# Antibody Fv designs against Citreimonas salinaria DNA ligase (ATP)

Target, DNA ligase (ATP) from Citreimonas salinaria, possibly a single domain of it: MAKSLALTYQPGKRAMLKYKVWKTADCVLGGIYHKKGTRSLDFLLLGLYDGEGLLHYVGRARIPTGGEAMGGILEQLAGEGGFTGRRPGSKDRWSGAERDYVPLRPLIVAEVSTELVSADFMRHGARVLRIRQDKNPDDCSIDQIR

Starting Fv, numbered sequentially along each chain: VH: EVQLQQSGPVLVKPGASVKISCKASGYTFTRYQKHWVRQSNGKSLEWIGRINPKRVITSYKHNFKDKASLTVDKSSSTAYMELHSLTSEDSAVYYCARSGFDYWGQGTTLTVSS VL: QAVVTQESALTTSPGETVTLTCRSSTGIVSEFSYANWVQEKPDHLFTGLIAGETETFPGVPARFSGSLIGDKAALTITGAQTEDEAIYFCALFNIIGYVFGGGTKLTVL

Folding the sequences together gives this model.
């Protein structure tokens, strides 16, 4: 995807030379975190496939207000075939270390937005825009964020 | 030009198993999940389960977890649903539909009669 | 267990605008419910109209539109035609899969 430059450099202004570029990506739901000490949903864990078919953990998203009860429902999709590449809790990830997560069967696709991606990871998290049940999980390529 | 062609009607006795086919044409088979739905007595529709044909990953409505088994044959672009331990309550019209529910098969009538 | 509720029957006339609704017993229908609208014509002829609340499939007449209204999904037919006489089902995504409503029989007289 070609990046569009939206800013004109202005010498001497406090105006930022940086800008926010919102990216959207269709991601597989590969896991969930619960809120500490509860069964309430805290985060959806997002995955994208590489060219070799490995599902990599690429970010997390909060559920909209009122969606926390979905954690128990999502656990019914728990199973093998979650993340098969980079996984939550890697020491190379900023905040994902040490939490137990529930792996999900990779059947659900969500469209998300995020503002900063580096090293194939959504550094500031993501926001779920909608569910994409028309899209095959296997079409959710990591190239969307590269 | 998208078509989902299902196998013909089936009459079986209680306790039997049956396998219903859904042959797809007019699109790339592995790029869409296949859903299975039944309609009992011409009433509401009940979702049974789905299959991702590329990786052969399935999910089922809880009450169908032990009743239905979904498979695919990629070389023939055909999805299958096997129904086990049939009872008269399983008599219905069974449909396949591709993800998005834009195209449906013509339906397969299953009659379970003693 | 979720129940998806639709009007059982509606009657309209050619050229009129009619709106069908779809409500969930377990919550608000939102962009996370991935609401679908499906048309059943005589002899079990099922065709999809709308996916994801608002997205019309190719070949669906422009008079059909989907939306969220309040806590419900809605299917609006702007300028109904006699061939729109059919049963209309909504299906709501509930994470495990889908729950279908009981269908709305639309009569166009």
């Amino acid at each position: 995807m070609a990046k569009s430059l939206a800013l004109t450099y202005q010498p001497g202004k406090r105006a930022m030379l940086k800008y926010k570029v919102w990216k959207t990506a269709d991601c597989v739901l590969g896991g969930i975190y619960h809120k500490k000490g509860t069964r309430s949903l805290d985060f959806l864990l997002l995955g994208l496939y590489d060219g070799e078919g490995l599902l990599h953990y690429v970010g997390r998203a909060r559920i909209p207000t009122g969606g926390e009860a979905m954690g128990g429902i999502l656990e019914q999709l728990a199973g093998e075939g979650g993340f098969t590449g980079r996984r939550p809790g890697s020491k190379d990830r900023w905040s994902g270390a040490e939490r137990d997560y529930v792996p999900l069967r990779p059947l659900i696709v969500a469209e998300v937005s995020t503002e900063l991606v580096s090293a194939d990871f959504m550094r500031h998290g993501a926001r779920v825009l909608r569910i994409r049940q028309d899209k095959n999980p296997d079409d959710c390529s990591i190239d969307q964020i590269r | 030009e998208v078509q989902l062609q299902q196998s013909g009607p089936v009459l079986v006795k209680p306790g039997a198993s049956v396998k219903i086919s859904c042959k797809a044409s007019g699109y790339t088979f592995t790029r869409y999940q296949k859903h299975w739905v039944r309609q009992s007595n011409g009433k509401s529709l009940e979702w049974i389960g789905r299959i991702n044909p590329k990786r052969v990953i399935t999910s089922y409505k809880h009450n169908f977890k032990d009743k239905a088994s979904l498979t695919v044959d990629k070389s023939s672009s055909t999805a299958y649903m096997e129904l086990h331990s049939l009872t008269s309550e399983d008599s219905a019209v069974y449909y396949c539909a591709r993800s998005g529910f834009d195209y449906w098969g013509q339906g397969t009538t299953l009659t379970v009669s003693s | 267990q979720a129940v998806v509720t639709q009007e059982s029957a509606l009657t309209t006339s050619p050229g009129e605008t009619v709106t069908l609704t779809c409500r969930s017993s377990t919550g608000i229908v939102s962009e996370f419910s991935y609401a679908n609208w499906v048309q059943e014509k005589p002899d079990h002829l099922f065709t999809g109209l709308i996916a994801g609340e608002t997205e019309t499939f190719p070949g669906v007449p422009a008079r059909f539109s989907g939306s969220l209204i309040g806590d419900k999904a809605a299917l609006t037919i702007t300028g109904a035609q006699t061939e729109d006489e059919a049963i209309y089902f909504c299906a709501l995504f509930n994470i495990i899969g889908y729950v279908f409503g009981g269908g709305t029989k639309l009569t166009v007289l």

All structures and effects described here are computed predictions, and none has been checked by experiment.

## VL F93->M and VL I96->R

Both mutations fall in CDR-L3, where VL F93 packs against the target's I108, I131 and Q133, and VL I96 lies against its helical residues I73, Q76 and L77. The pair is computed to be strongly unfavorable, so the starting Fv remains the working design.

No reliable binding pose emerges. Losing an aromatic ring and placing a charge beside a largely nonpolar helix face could each do harm, but this design cannot separate them.

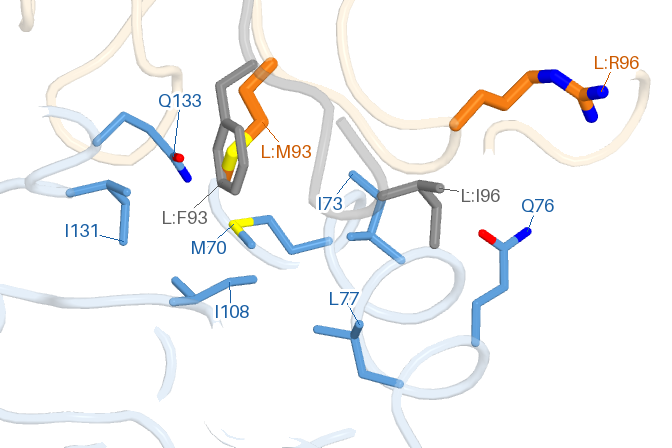
VL F93->M and VL I96->R near target residues I73, L77, I108, I131 and Q133, with old side chains in gray, new ones in orange and the target in blue. Only one of the repeated predictions is pictured each time, with dashes for its possible hydrogen bonds; some don't hold up in repeat predictions, and the text doesn't count them.

## VL I96->F

The isoleucine that meets target I73, Q76 and L77 becomes an aromatic residue. The result is a poorer predicted binder and is set aside.

The pose is again uncertain, leaving no new contacts to interpret. Phenylalanine is still hydrophobic, so the helix may need the smaller, branched shape of isoleucine as well as a nonpolar surface.

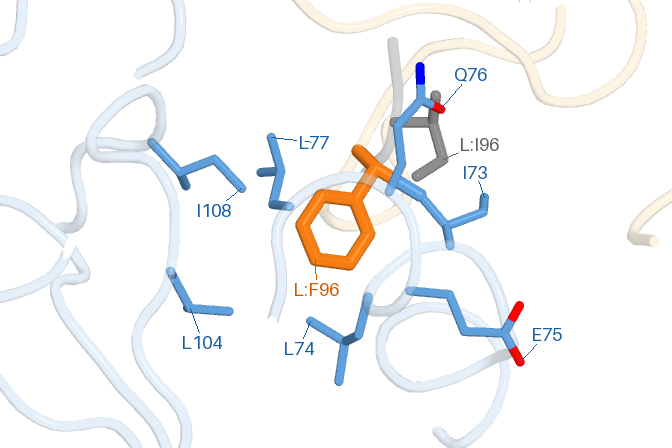
VL I96->F beside target residues I73, L74, Q76 and L77.

## VH S99->N

VH S99, in CDR-H3, only grazes the target's loop residues Q133 and D134. Asparagine here is predicted to stabilize the complex greatly, and this becomes the working design.

VH N99 also reaches target K135, although its contact with the loop stays light. A longer side chain ending in an amide plausibly suits this polar stretch, but such slight contacts do not explain the size of the gain.

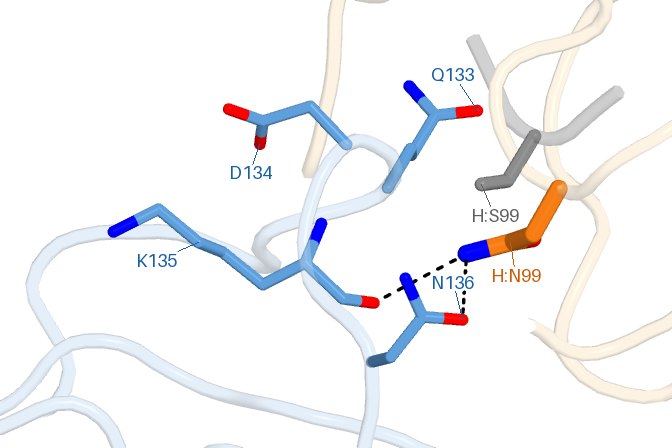
VH S99->N next to target residues Q133, D134, K135 and N136.

## VH R55->S and VL Y98->F

In CDR-H2, VH R55 packs against target Y49 and D138, forms a salt bridge with D138 and hydrogen-bonds to the backbone of G53. VL Y98, in CDR-L3, rests on target Q133. The predicted effect is negative, and neither mutation is kept.

VH S55 merely brushes D138, while VL F98 still packs on Q133. The missing arginine contacts are the likelier cause, though neither mutation is tried alone.

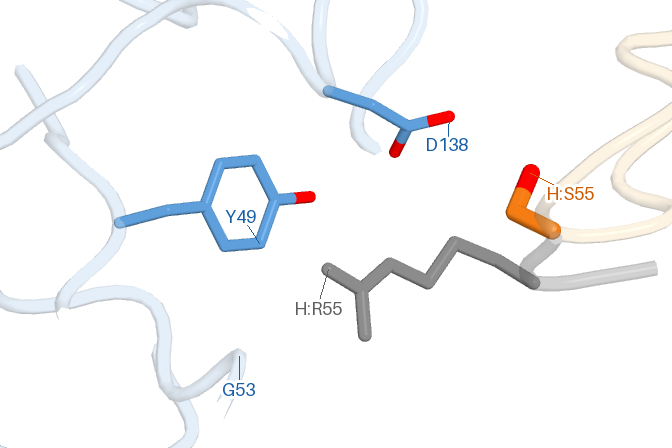
VH R55->S with target residues Y49, G53 and D138.

## VH G100->F

VH G100, in CDR-H3, has no lasting contact with the target. Adding a ring here is computed to be unfavorable, so the glycine stays.

VH F100 packs against target Q133, D134 and K135, but VH Q33 loses its hydrogen bond to the L107 backbone and VL F93 leaves I108. A bulky nonpolar group probably suits this charged loop poorly and may shift its neighbors. New contact is not necessarily useful contact.

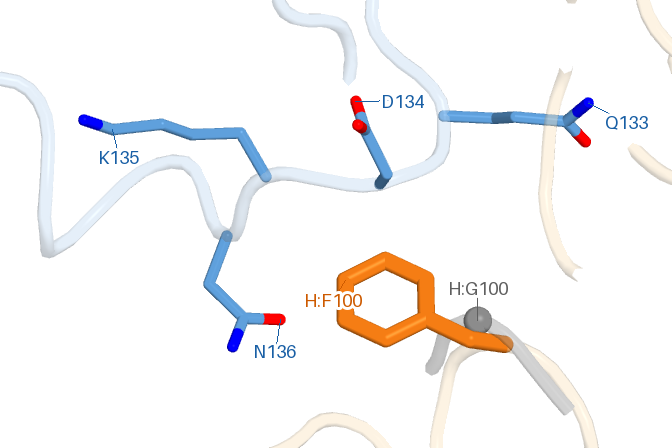
VH G100->F alongside target residues Q133 to N136.

## VH R50->G

VH R50, in CDR-H2, makes only glancing contact with target L107 and I108. Removing its side chain gives a much poorer predicted binder, which is discarded.

The complex no longer has a dependable pose, a loss that those faint contacts cannot account for. The arginine may support the surrounding binder loops, or glycine may leave the backbone too flexible.

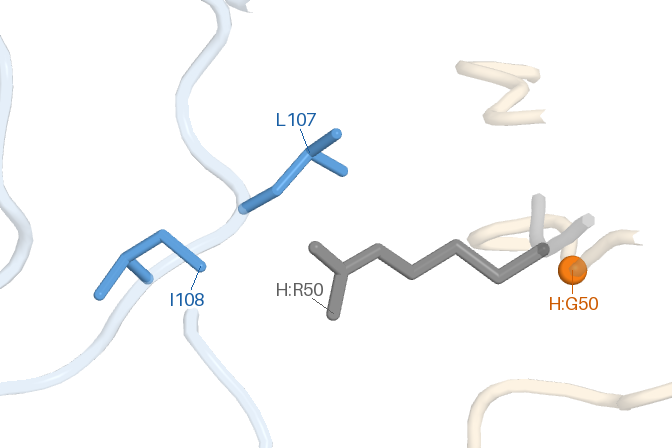
VH R50->G near target residues L107 and I108.

## VL I96->S

This design puts a small polar residue in place of the isoleucine lying on target I73, Q76 and L77. It is predicted to destabilize the complex severely, and the isoleucine is retained.

VL S96 hardly reaches those residues, and new contacts between VL Y34 and target D134 do not compensate. Taken with the phenylalanine and arginine designs, this suggests that the helix favors a medium-sized aliphatic side chain.

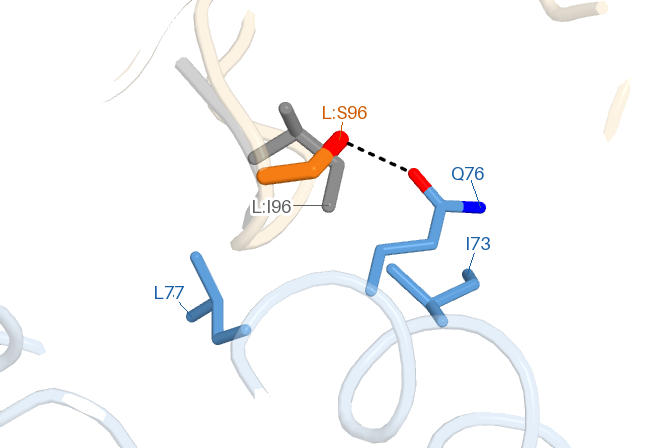
VL I96->S facing target residues I73, Q76 and L77.

## VL F32->Y and VL A91->L

In CDR-L1, VL F32 packs against target P64, M70 and I131 and shares a backbone-to-backbone hydrogen bond with I131. VL A91, in CDR-L3, makes no persistent target contact. Together the mutations give a better predicted binder, and both enter the working design.

VL Y32 keeps a ring against M70 and I131, while VL L91 stays clear of the target. The contacts offer no evident reason for the gain. Leucine might improve packing within the Fv, but neither mutation can be credited individually.

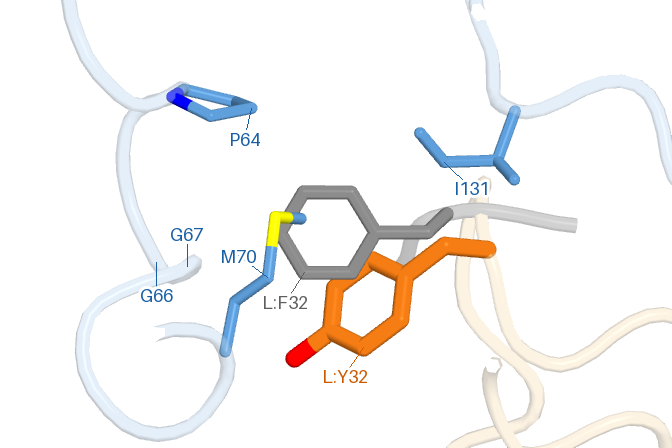
VL F32->Y with target residues P64, M70 and I131.

## VH N52->L

VH N52, in CDR-H2, hydrogen-bonds to target D138. Replacing it with leucine has a positive predicted effect, and the mutation is carried forward.

VH L52 gives up that bond and packs against target L107 and P137. Covering these nonpolar side chains with a compact aliphatic group is probably worth more than a hydrogen bond that must compete with water.

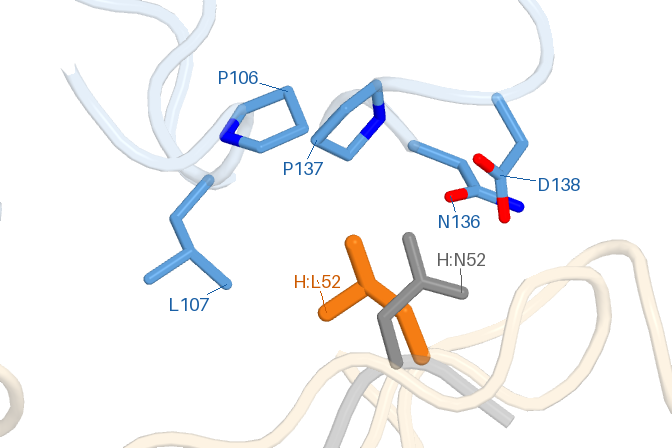
VH N52->L among target residues P106, L107, N136, P137 and D138.

## VL Y32->G and VL F93->R

In the working design, VL Y32 rests on target P64 and I131, and VL F93 on I131 and Q133. Replacing both is computed to be highly unfavorable, and the design is dropped.

No trustworthy pose is found. The mutations remove both rings from around I131 and introduce a charge, which probably dismantles a hydrophobic cluster. How much each contributes is unknown.

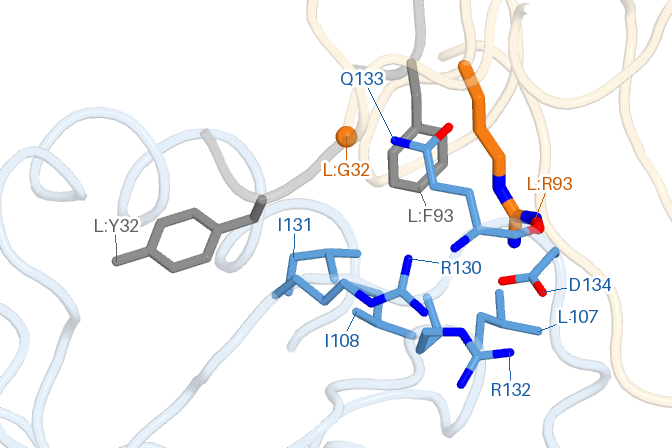
VL Y32->G and VL F93->R near target residues I108, I131 and Q133.

## VL Y32->R and VL Y98->V

VL Y32 covers target P64 and I131, while VL Y98 now hydrogen-bonds to Q133. The predicted effect of changing the pair is strongly negative, so both tyrosines remain.

VL R32 keeps P64 but loses I131, and VL V98 has no regular contact with the target. The hydrogen bonds from VL Y34 and VL N36 to Q133 also disappear, as does the salt bridge between VH R31 and target D139. The damage may come from uncovering I131, loosening the network around Q133, or both.

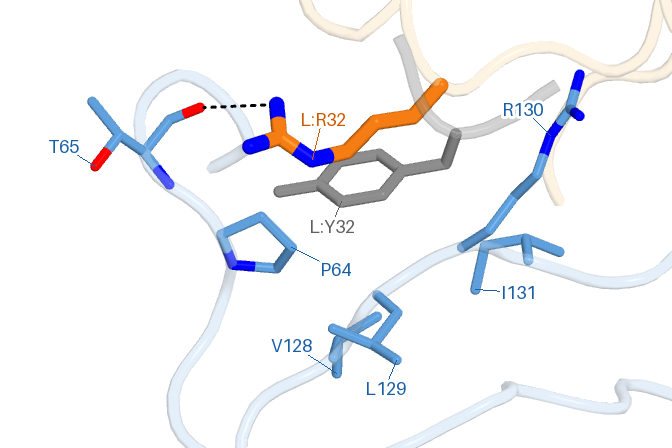
VL Y32->R near target residues P64, V128 and I131.

## VL E31->D

VL E31, in CDR-L1, does not consistently touch the target. Shortening it to aspartate leaves predicted binding essentially unchanged, and the working design keeps glutamate.

VL D31 also stays away from the target. A neutral result is reasonable for a swap that preserves charge outside the contact surface.

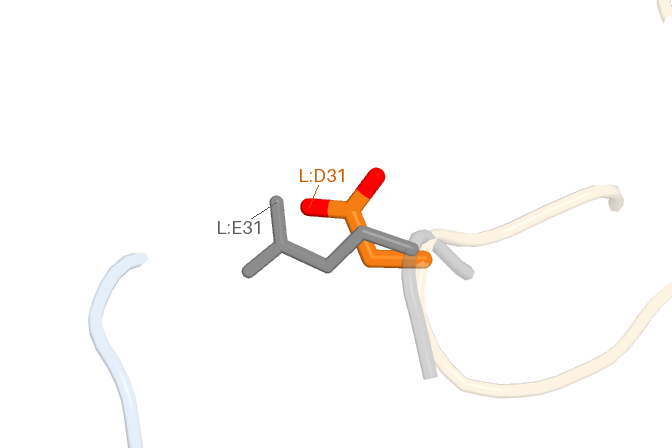
VL E31->D, with no target residue close enough to be drawn.

## VL S33->A and VL F93->L

VL S33, in CDR-L1, has no stable target contact, whereas VL F93 packs against target I131 and Q133. This combination is a far poorer predicted binder and is not adopted.

VL A33 remains out of contact, and VL L93 holds only Q133. VL I95 also loses I131, and VL Y34 loses its backbone hydrogen bond to Q133. Every design replacing VL F93 fares badly, which suggests that its ring matters, although each carries a second mutation.

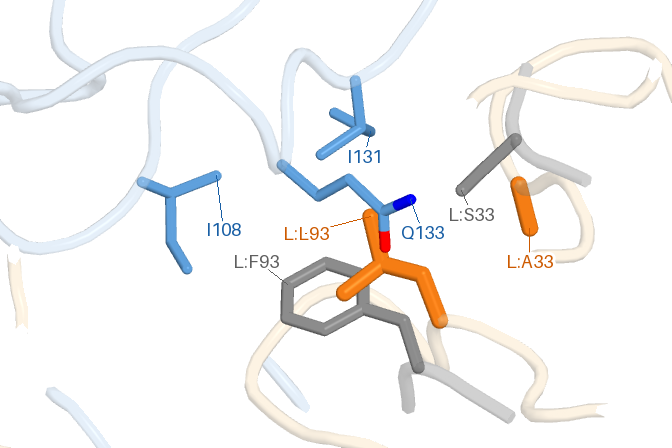
VL S33->A and VL F93->L with target residues I108, I131 and Q133.

## VH Q33->F

In CDR-H1, VH Q33 skims target K135, N136 and P137. Phenylalanine is computed to be about neutral, and the working design is unchanged.

VH F33 packs against target L107 and P137, but VH L52 loses its contact with L107. The two side chains appear to compete for one nonpolar patch, so the ring may simply take over work that the leucine already does.

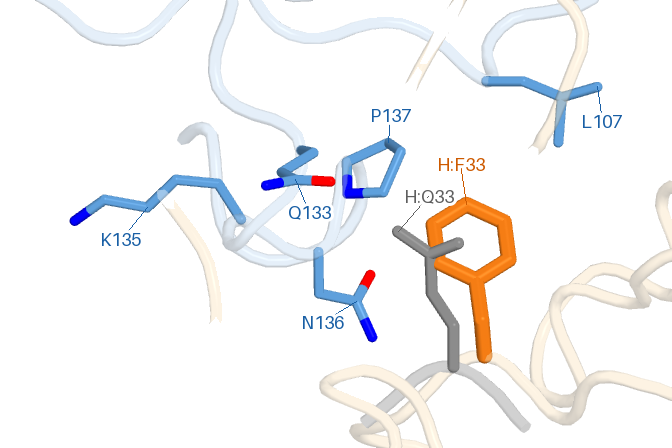
VH Q33->F beside target residues L107, K135, N136 and P137.

## VH L52->Y and VL Y34->L

VH L52 sits on target L107 and P137, and the backbone of VL Y34, in CDR-L1, hydrogen-bonds to Q133. The two mutations are predicted to destabilize the complex and are left out.

VH Y52 keeps the leucine's contacts and adds packing and hydrogen bonds with target N136 and D138. However, VH T30 loses its backbone bond to N136, VH R55 no longer packs on D138, and VL L34 packs on Q133 without the hydrogen bond. The larger ring may displace existing partners, though the VL mutation could equally be responsible.

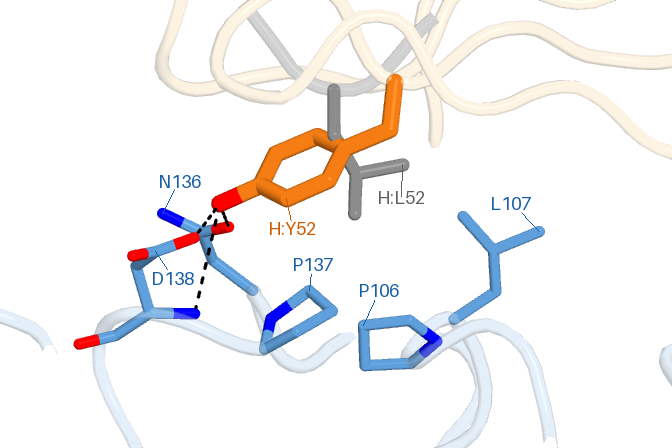
VH L52->Y with target residues L107, N136, P137 and D138.

## VL Y98->R

Here the tyrosine that hydrogen-bonds to target Q133 is changed on its own. Arginine gives a poorer predicted binder, so tyrosine stays.

VL R98 both hydrogen-bonds to Q133 and packs against it, so the contacts do not explain the decline. A flexible, charged side chain may be costlier to hold here than a rigid, neutral one.

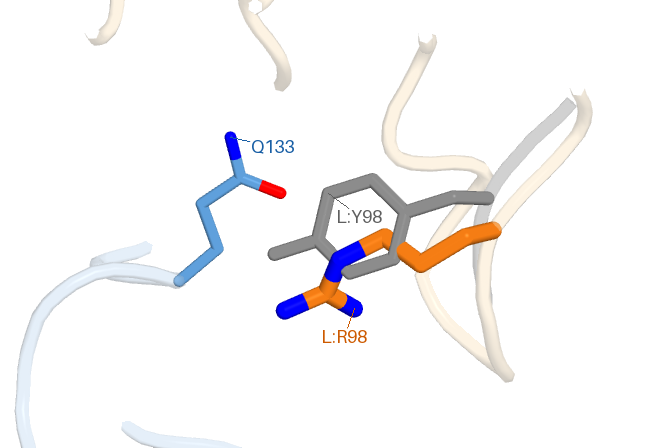
VL Y98->R next to target residue Q133.

## VH L52->F and VL S33->R

VH L52 covers target L107 and P137, while VL S33 makes no sustained contact. The predicted effect is negative, and the working design stands.

VH F52 meets the same residues as leucine, and VL R33 just brushes target A69 and I73. Elsewhere, VH I57 leaves P106, VL I95 trades I131 for M70, and VL Y34 loses its bond to Q133. Either larger side chain could be nudging the Fv out of position.

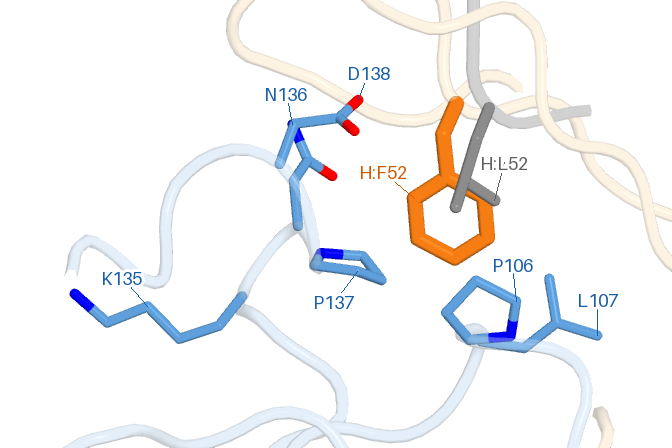
VH L52->F near target residues P106, L107, P137 and D138.

## The best design and what the target favors

The best design combines VH N52->L, VH S99->N, VL F32->Y and VL A91->L. It is a much better predicted binder than the starting Fv, with a confidently modelled interface.

Its sequence: VH: EVQLQQSGPVLVKPGASVKISCKASGYTFTRYQKHWVRQSNGKSLEWIGRILPKRVITSYKHNFKDKASLTVDKSSSTAYMELHSLTSEDSAVYYCARNGFDYWGQGTTLTVSS VL: QAVVTQESALTTSPGETVTLTCRSSTGIVSEYSYANWVQEKPDHLFTGLIAGETETFPGVPARFSGSLIGDKAALTITGAQTEDEAIYFCLLFNIIGYVFGGGTKLTVL

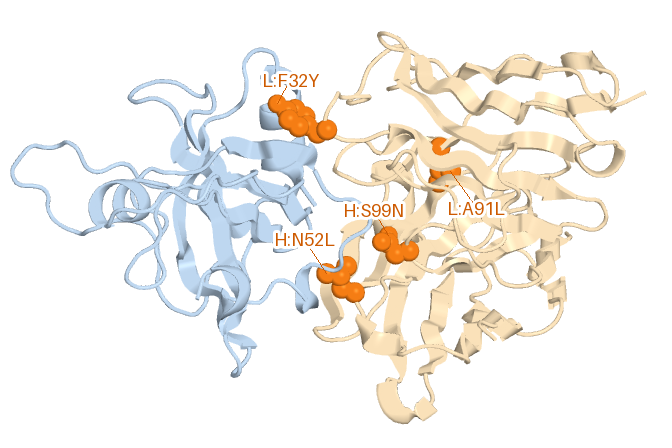
The whole final complex, with the target in pale blue, the binder in pale orange and side chains that differ from the start as orange spheres.

On the VL side, the predictions favor close nonpolar packing. VL I95 meets target I73, L74, I108 and I131, while VL I96 covers the helix at I73, Q76 and L77, where isoleucine outperforms both a ring and a small polar residue. Aromatic side chains at VL 32 and VL 93 appear to suit I131, though the evidence comes from paired mutations.

Target Q133 favors neutral hydrogen-bonding partners. In the final model these are the VL Y34 backbone, VL N36, VL Y98 and VH N99. The last bonds to the Q133 backbone, which may help explain its large predicted benefit.

On the VH side, the models favor leucine at VH 52 against target L107 and P137, with VH I57 on P106 and L107. Basic residues suit the acidic patch, where VH R55 pairs with D138 and VH R31 with D139. Backbone hydrogen bonds from VH T30 and VH R31 to N136, and from VH T58 to R105, complete this side.

The predictions argue against removing VH R50, adding a bulky ring at VH 100 and placing arginine at VL 98. Less certainly, they disfavor rings at VH 52 and charges near target I131. Extra contacts that displace existing ones tend to bring no predicted gain.